User: The target is a fungal Inhibitor I9 domain-containing protein.

Target sequence: MRFSTSLLAAAFCAVLVQGKAPLESILVSYDKNTADSVVEAAKKAIIDAGGEITHEYSIFKGFAALAPAEAKASVASVDGATVEVDQEMHIASGSKP

Starting binder sequence: SSKLSAYLLFLRIARKVLEDNPHLSEDARREIFDIKIEVPEEGGALEDGGRGAVRIVMRNLRRIERIVEAQRQ

Predicted complex (target, then binder):
């Protein structure tokens, strides 16, 4: 089991944290006047960081995504962006070997 | 708290949708209003503790979206 806990747990948790941070469910919203290119760049940043766009809303300029903290920070730095994080308190994957 | 900001974002979006879509039927507008009430400052959450508030908002936003899209079809 030499690769089990330190490597596999590190691969799930630490790789997500180190290389691609653990994915958080986020809601991103923009002012109506925000350029579409800004919204597209944000979605690309999330995808490039290993995240996923889970839903694109038709009723407002925004989307739901699974994003690592690095991409969340990048998205949140844009004026007119509002980022809300759906933080789970319970994280079973963090158990130590 | 993220919970409060998520709830305020939901209210802002819901209000804007109602303003931007004056052609919604009275039934559709009432349905959207009822969704808004179900995401109160109480958090509507037995499991409240800040968890899941954004998920509730996301779900309710998708419900509003479906209501609006159904009216446009």
């Amino acid at each position: 089991m030499r690769f089990s806990t330190s490597l596999l747990a590190a691969a799930f948790c630490a790789v997500l944290v180190q290389g691609k941070a653990p994915l958080e469910s986020i809601l991103v919203s923009y002012d109506k006047n925000t350029a579409d290119s800004v919204v597209e760049a944000a979605k690309k940043a999330i995808i490039d960081a290993g995240g996923e766009i889970t839903h694109e809303y038709s009723i407002f300029k925004g989307f739901a995504a699974l994003a690592p903290a690095e991409a969340k920070a990048s998205v949140a730095s844009v004026d007119g962006a509002t980022v809300e994080v759906d933080q789970e308190m319970h994280i079973a994957s963090g158990s130590k070997p | 708290s993220s919970k409060l900001s998520a709830y305020l974002l939901f209210l802002r979006i819901a209000r804007k949708v109602l303003e931007d879509n004056p052609h919604l039927s009275e039934d559709a507008r009432r349905e959207i209003f009822d969704i808004k009430i179900e995401v109160p400052e109480e958090g509507g959450a037995l499991e409240d503790g800040g968890r899941g508030a954004v998920r509730i908002v996301m779900r309710n936003l998708r419900r509003i979206e479906r209501i609006v899209e159904a009216q446009r079809q």

Reply: Every structure and outcome discussed here comes from a model's prediction, not from an experiment.

User: The first round is Ser5→Tyr, in the binder's first helix. The serine hydrogen-bonds to the target's Glu84. What happens?

Reply: The swap is predicted to weaken binding, so the starting binder remains the working design. Tyrosine still bonds to Glu84, but the pose shifts. Despite new contacts elsewhere, binder Leu9 loses target Leu27, and binder Met58 loses its backbone hydrogen bond to target Tyr57. The ring may be too bulky for the original fit.

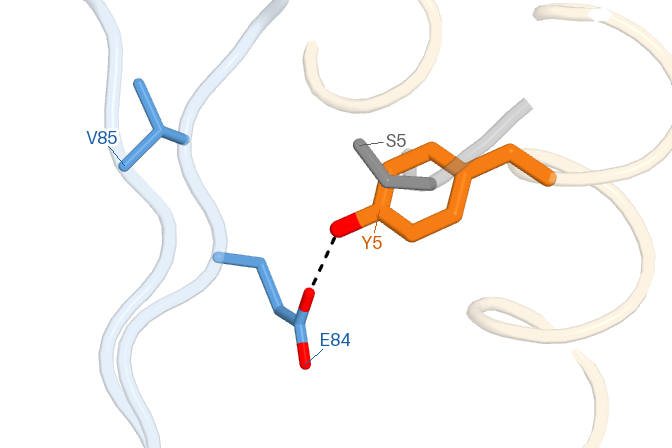
Ser5→Tyr near target Glu84 and Val85, with the old binder overlaid on the new pose, the old side chain gray, the new one orange and target residues blue. Throughout, dashed lines are the polar contacts of just the one model drawn; the text counts only contacts that most of the models share.

User: What about Leu9→Phe? This first-helix leucine rests against the target's Leu27, Ser29 and Thr82.

Reply: It is predicted to be neutral and is not kept. Phenylalanine still meets Leu27 and Ser29 but trades Thr82 for Phe60, plausibly an even exchange of packing.

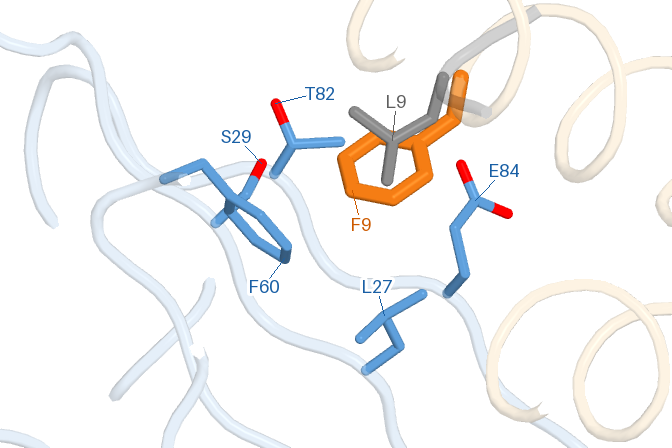
Leu9→Phe with target Leu27, Ser29, Phe60, Thr82 and Glu84.

User: And Ala14→Val, in the same helix? The alanine has no lasting contact with the target.

Reply: Predicted affinity is higher, and Val14 joins the working design. Valine makes no consistent contact either, and binder Lys16 leaves target Lys32. The contacts don't explain the gain, though better packing within the binder is one possibility.

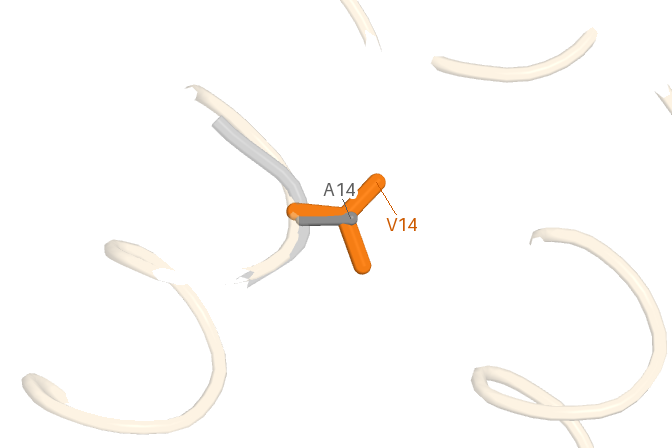
Ala14→Val, with no target residue near enough to draw.

User: Next is Glu65→Ala, in the third helix. The glutamate hydrogen-bonds to the target's His55 and to the side chain and backbone of Ser58, while lying against Tyr57, Ser58 and Ile59.

Reply: This is expected to reduce affinity sharply, so Glu65 stays. Alanine retains only the contact with Ile59. A methyl group can neither reach as far nor accept hydrogen bonds, which probably accounts for the loss.

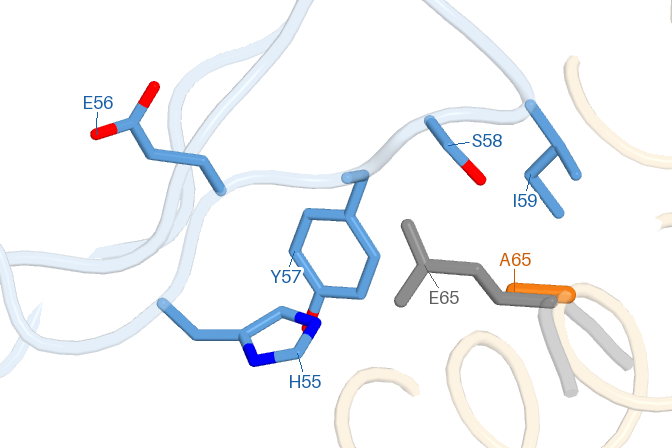
Glu65→Ala beside target His55, Glu56, Tyr57, Ser58 and Ile59.

User: How does Met58→His fare? In the working design, this third-helix methionine touches the target's Leu27 and Ala64 and makes a backbone hydrogen bond with Tyr57.

Reply: Predicted affinity is about the same, and methionine is retained. Histidine gives up Leu27 and Ala64, sits against target His55 and Tyr57, and hydrogen-bonds to the latter. These contacts may offset the lost hydrophobic packing.

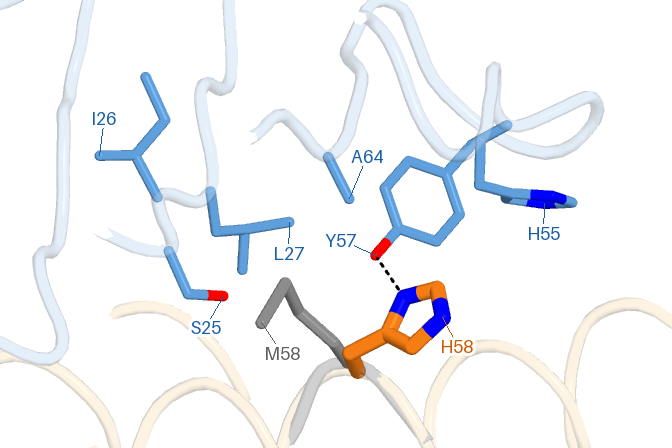
Met58→His among target Ser25, Ile26, Leu27, His55, Tyr57 and Ala64.

User: What does Asp20→Met do? The aspartate, in the first helix, forms a salt bridge with the target's Lys32.

Reply: The swap is predicted to be deleterious and is dropped. Methionine lies against target Lys32, Phe60 and Lys61, but cannot pair with a charge. Binder residues 16 and 17 gain contacts, while Ser5 loses target Glu84 and Leu9 loses target Ser29 and Thr82. The added packing apparently fails to repay those losses and the broken salt bridge.

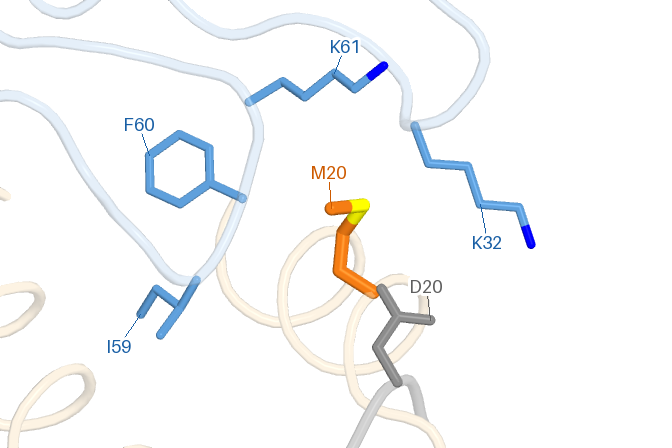
Asp20→Met with target Lys32, Ile59, Phe60 and Lys61.

User: Now Glu65→Leu. This again replaces the glutamate that bonds to target His55 and Ser58 and leans on Tyr57 and Ile59.

Reply: Predicted affinity is far lower, and the working design is unchanged. The variant cannot be placed reliably on the target, so its contacts are unknown. Leucine offers more bulk than alanine but likewise lacks hydrogen-bonding groups, which suggests that the site needs glutamate's polar tip.

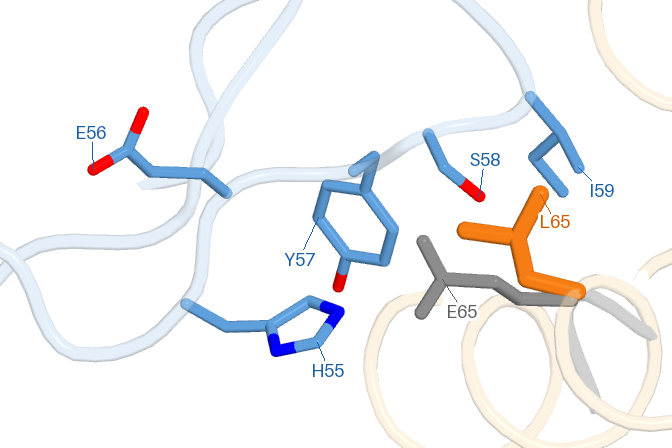
Glu65→Leu overlaid on the earlier design's pose, beside target His55, Glu56, Tyr57, Ser58 and Ile59.

User: What about Ala6→Tyr, in the first helix? The alanine only grazes the target's Glu84.

Reply: It is predicted to weaken binding greatly, so alanine stays. Tyrosine finds no stable partner on the target. Binder Ser5 loses target Glu84, and binder Leu9 loses target Leu27 and Ser29, although binder residues 20 and 21 gain contacts. The large ring may keep the start of the helix from settling against the target.

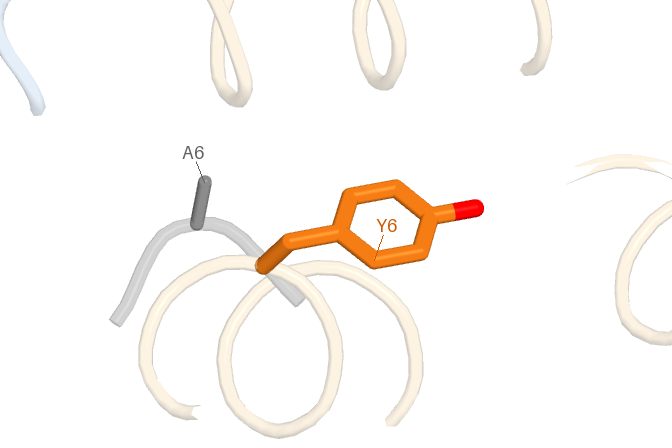
Ala6→Tyr, with the old binder overlaid on the new pose and no target residue within drawing range.

User: And Ser5→Val, replacing the serine that hydrogen-bonds to target Glu84?

Reply: A large drop in affinity is expected, and the swap is discarded. Valine makes no persistent target contact, and binder Leu9 slips off target Ser29. A branched, nonpolar side chain is probably a poor neighbour for a carboxylate, and it also favors helices only weakly.

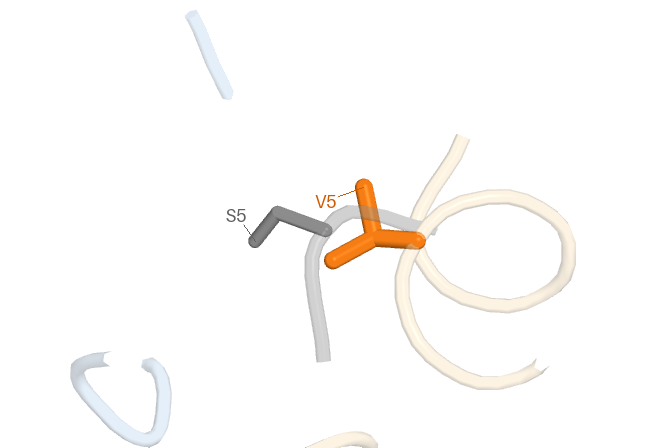
Ser5→Val, with the old binder overlaid on the new pose and no target residue close enough to show.

User: The next round is Lys16→Gln, in the first helix. In the working design, the lysine has no regular contact with the target.

Reply: This is predicted to strengthen binding, so the working design now carries Val14 and Gln16. Glutamine just brushes the target's Lys32 and Phe60. Such faint contacts explain little, but removing a positive charge near Lys32 may ease repulsion.

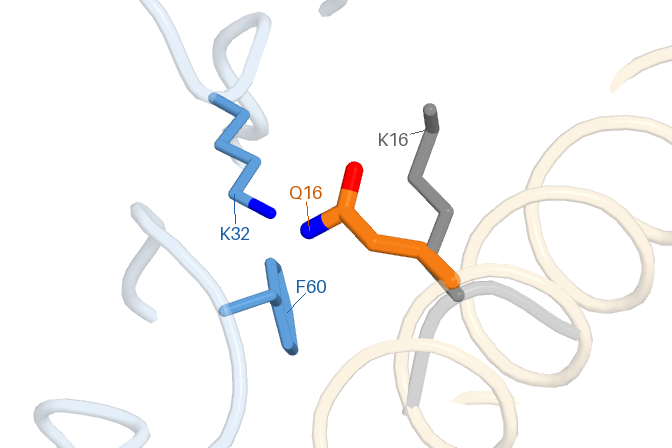
Lys16→Gln near target Lys32 and Phe60.

User: What comes of Val17→Phe? This first-helix valine sits against the target's Ile59.

Reply: Little change in affinity is predicted, and valine stays. Phenylalanine also meets Ile59, but binder Val68 loses that residue, and binder Met58 and Glu69 lose their hydrogen bonds to the target. The larger side chain seems to fit without offering a net gain.

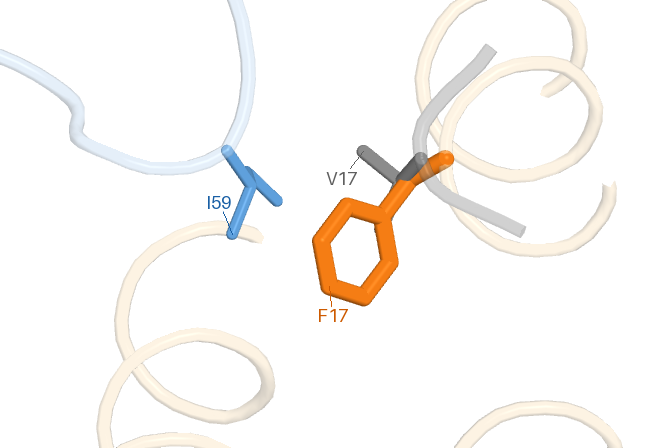
Val17→Phe beside target Ile59.

User: And Arg12→Asn, also in the first helix? The arginine makes only glancing contact with the target's Thr82.

Reply: That swap is predicted to be neutral and is not carried forward. The shorter asparagine has no dependable target contact, so the arginine's light touch probably contributes little.

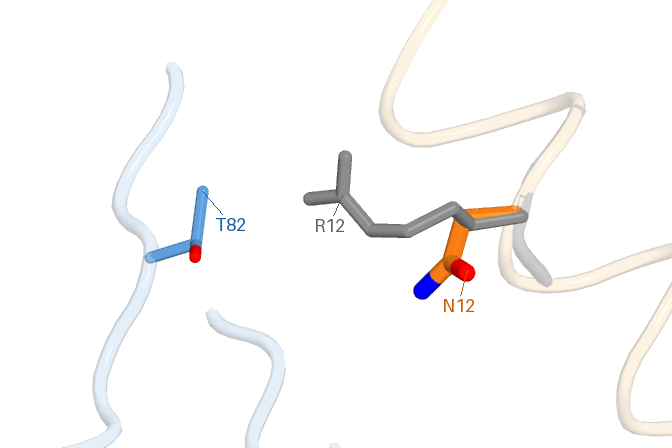
Arg12→Asn near target Thr82.

User: How about Leu9→Tyr, where the leucine contacts target Leu27, Ser29 and Thr82?

Reply: It is expected to reduce affinity, so Leu9 remains. Tyrosine hydrogen-bonds to Ser29 and touches Thr82 and Glu84, but leaves Leu27. Phenylalanine kept Leu27 and was tolerated, so the hydroxyl may draw the ring away from hydrophobic packing that is worth more than the new bond.

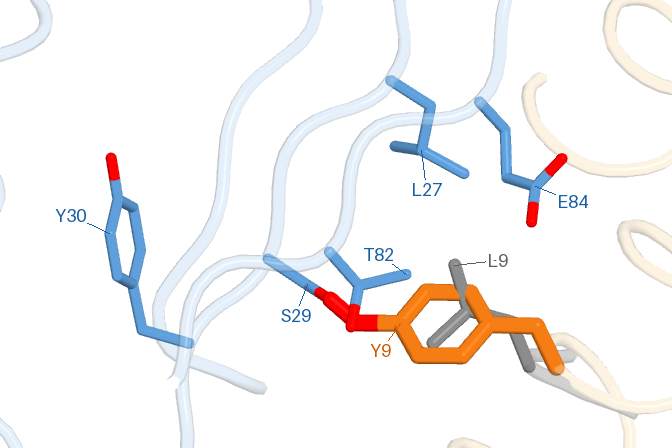
Leu9→Tyr with target Leu27, Ser29, Tyr30, Thr82 and Glu84.

User: Next is Arg62→Lys, in the third helix. The arginine hydrogen-bonds to the target's His55 and lies along both His55 and Tyr57.

Reply: Predicted affinity is essentially unchanged, and arginine stays. Lysine still touches His55 but loses the hydrogen bond and the Tyr57 contact, which suggests that neither is essential.

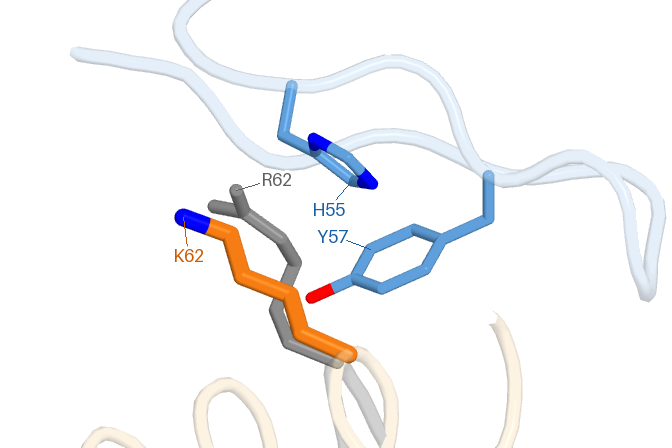
Arg62→Lys beside target His55 and Tyr57.

User: What if the swap is Arg62→Tyr, replacing the same arginine against target His55 and Tyr57?

Reply: This too is predicted to be neutral and is set aside. Tyrosine rests on His55 without a hydrogen bond, and binder Arg55 gains contact with target Glu88. Positive charge appears dispensable at position 62, where each side chain tried still reaches His55.

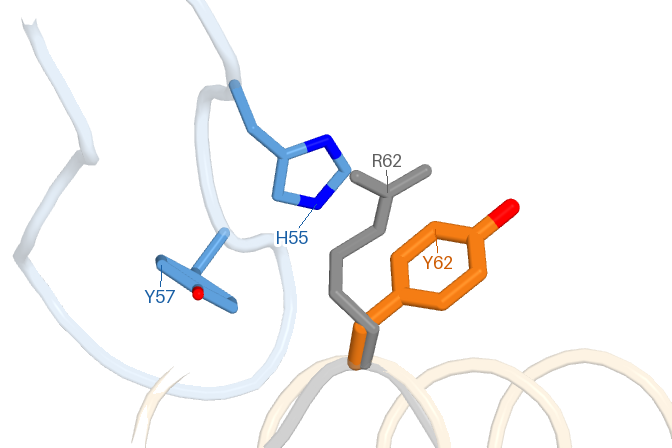
Arg62→Tyr beside target His55 and Tyr57.

User: And Ser5→Asp, at the serine that bonds to target Glu84?

Reply: Binding is predicted to stay about as strong, and serine is kept. Aspartate replaces the hydrogen bond with a negative charge close to Glu84, which would normally be unfavorable, so the contacts don't explain the result. Taken with tyrosine and valine, it suggests that being small and polar matters more here than the bond itself.

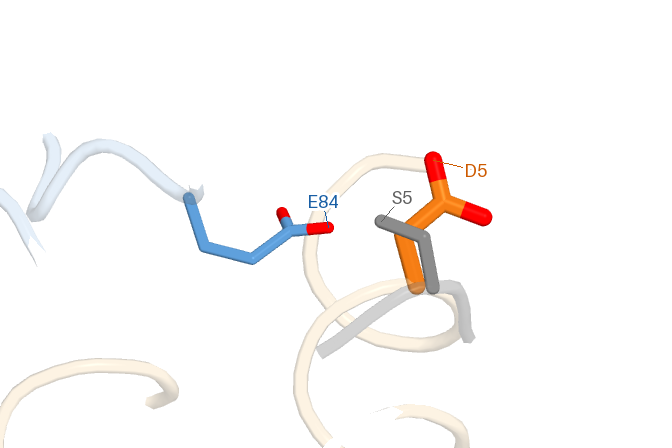
Ser5→Asp next to target Glu84.

User: What about Arg55→Phe, in the binder's third helix? In the working design, the arginine only skims the target's Asp86 and Glu88.

Reply: The swap is predicted to be neutral and is not adopted. Phenylalanine makes faint contact with Asp86 alone. Despite the acidic neighbours, the arginine's charge seems to add little, perhaps because it is largely exposed to water.

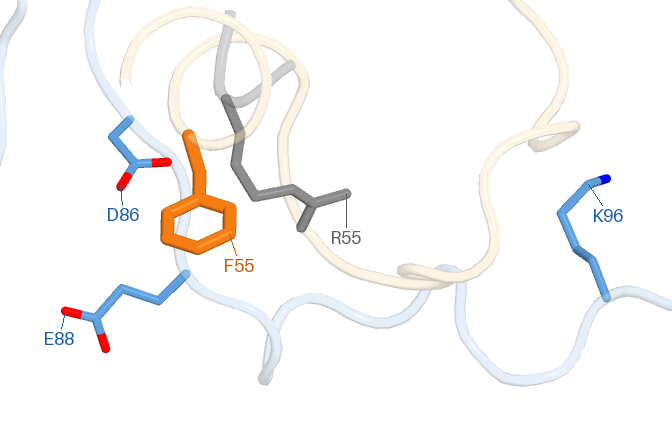
Arg55→Phe near target Asp86, Glu88 and Lys96.

User: Which design is best overall, and what does this target want from a binder?

Reply: The best design carries Ala14→Val + Lys16→Gln. Its predicted affinity is higher than the starting binder's, and its interface is modelled with confidence.

Final sequence: SSKLSAYLLFLRIVRQVLEDNPHLSEDARREIFDIKIEVPEEGGALEDGGRGAVRIVMRNLRRIERIVEAQRQ

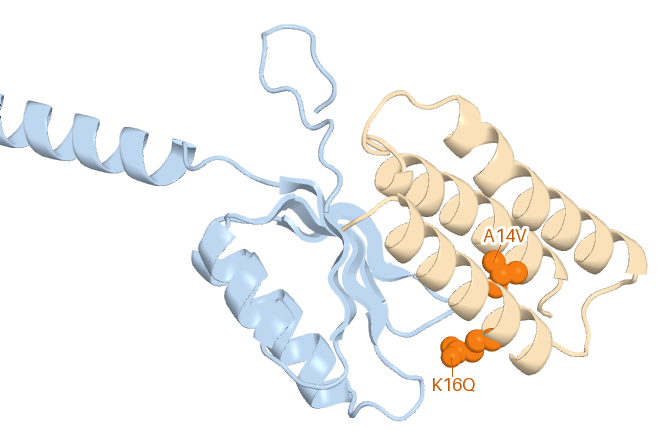
The final complex, with the target pale blue, the binder pale orange and the side chains that differ from the start as orange spheres.

The predictions favor a binder that lays its first and third helices across the target's strands and the loop from Ser58 to Phe60. In the third helix, they strongly favor glutamate at position 65, hydrogen-bonded to target His55 and Ser58, over either nonpolar replacement. Nearby, binder Leu61 covers target Leu27, Tyr57 and Phe60, Ile64 and Val68 meet target Ile59, and Glu69 bonds to target Ser58. Binder Val54 lies on target residues 84 to 86, and Ile13 on target Phe60. None of these supporting residues was swapped, so their importance is inferred from contacts alone.

In the first helix, the predictions favor a small polar residue at 5, a small one at 6, leucine or phenylalanine at 9 against target Leu27, and aspartate at 20 opposite target Lys32. They also prefer valine at 14 and uncharged glutamine at 16, although both make little or no target contact. Binder positions 12, 17, 55, 58 and 62 tolerate the alternatives tried.

The swaps to avoid, by these predictions, are tyrosine at 5, 6 or 9, and nonpolar replacements for the polar side chains at 5, 20 and 65.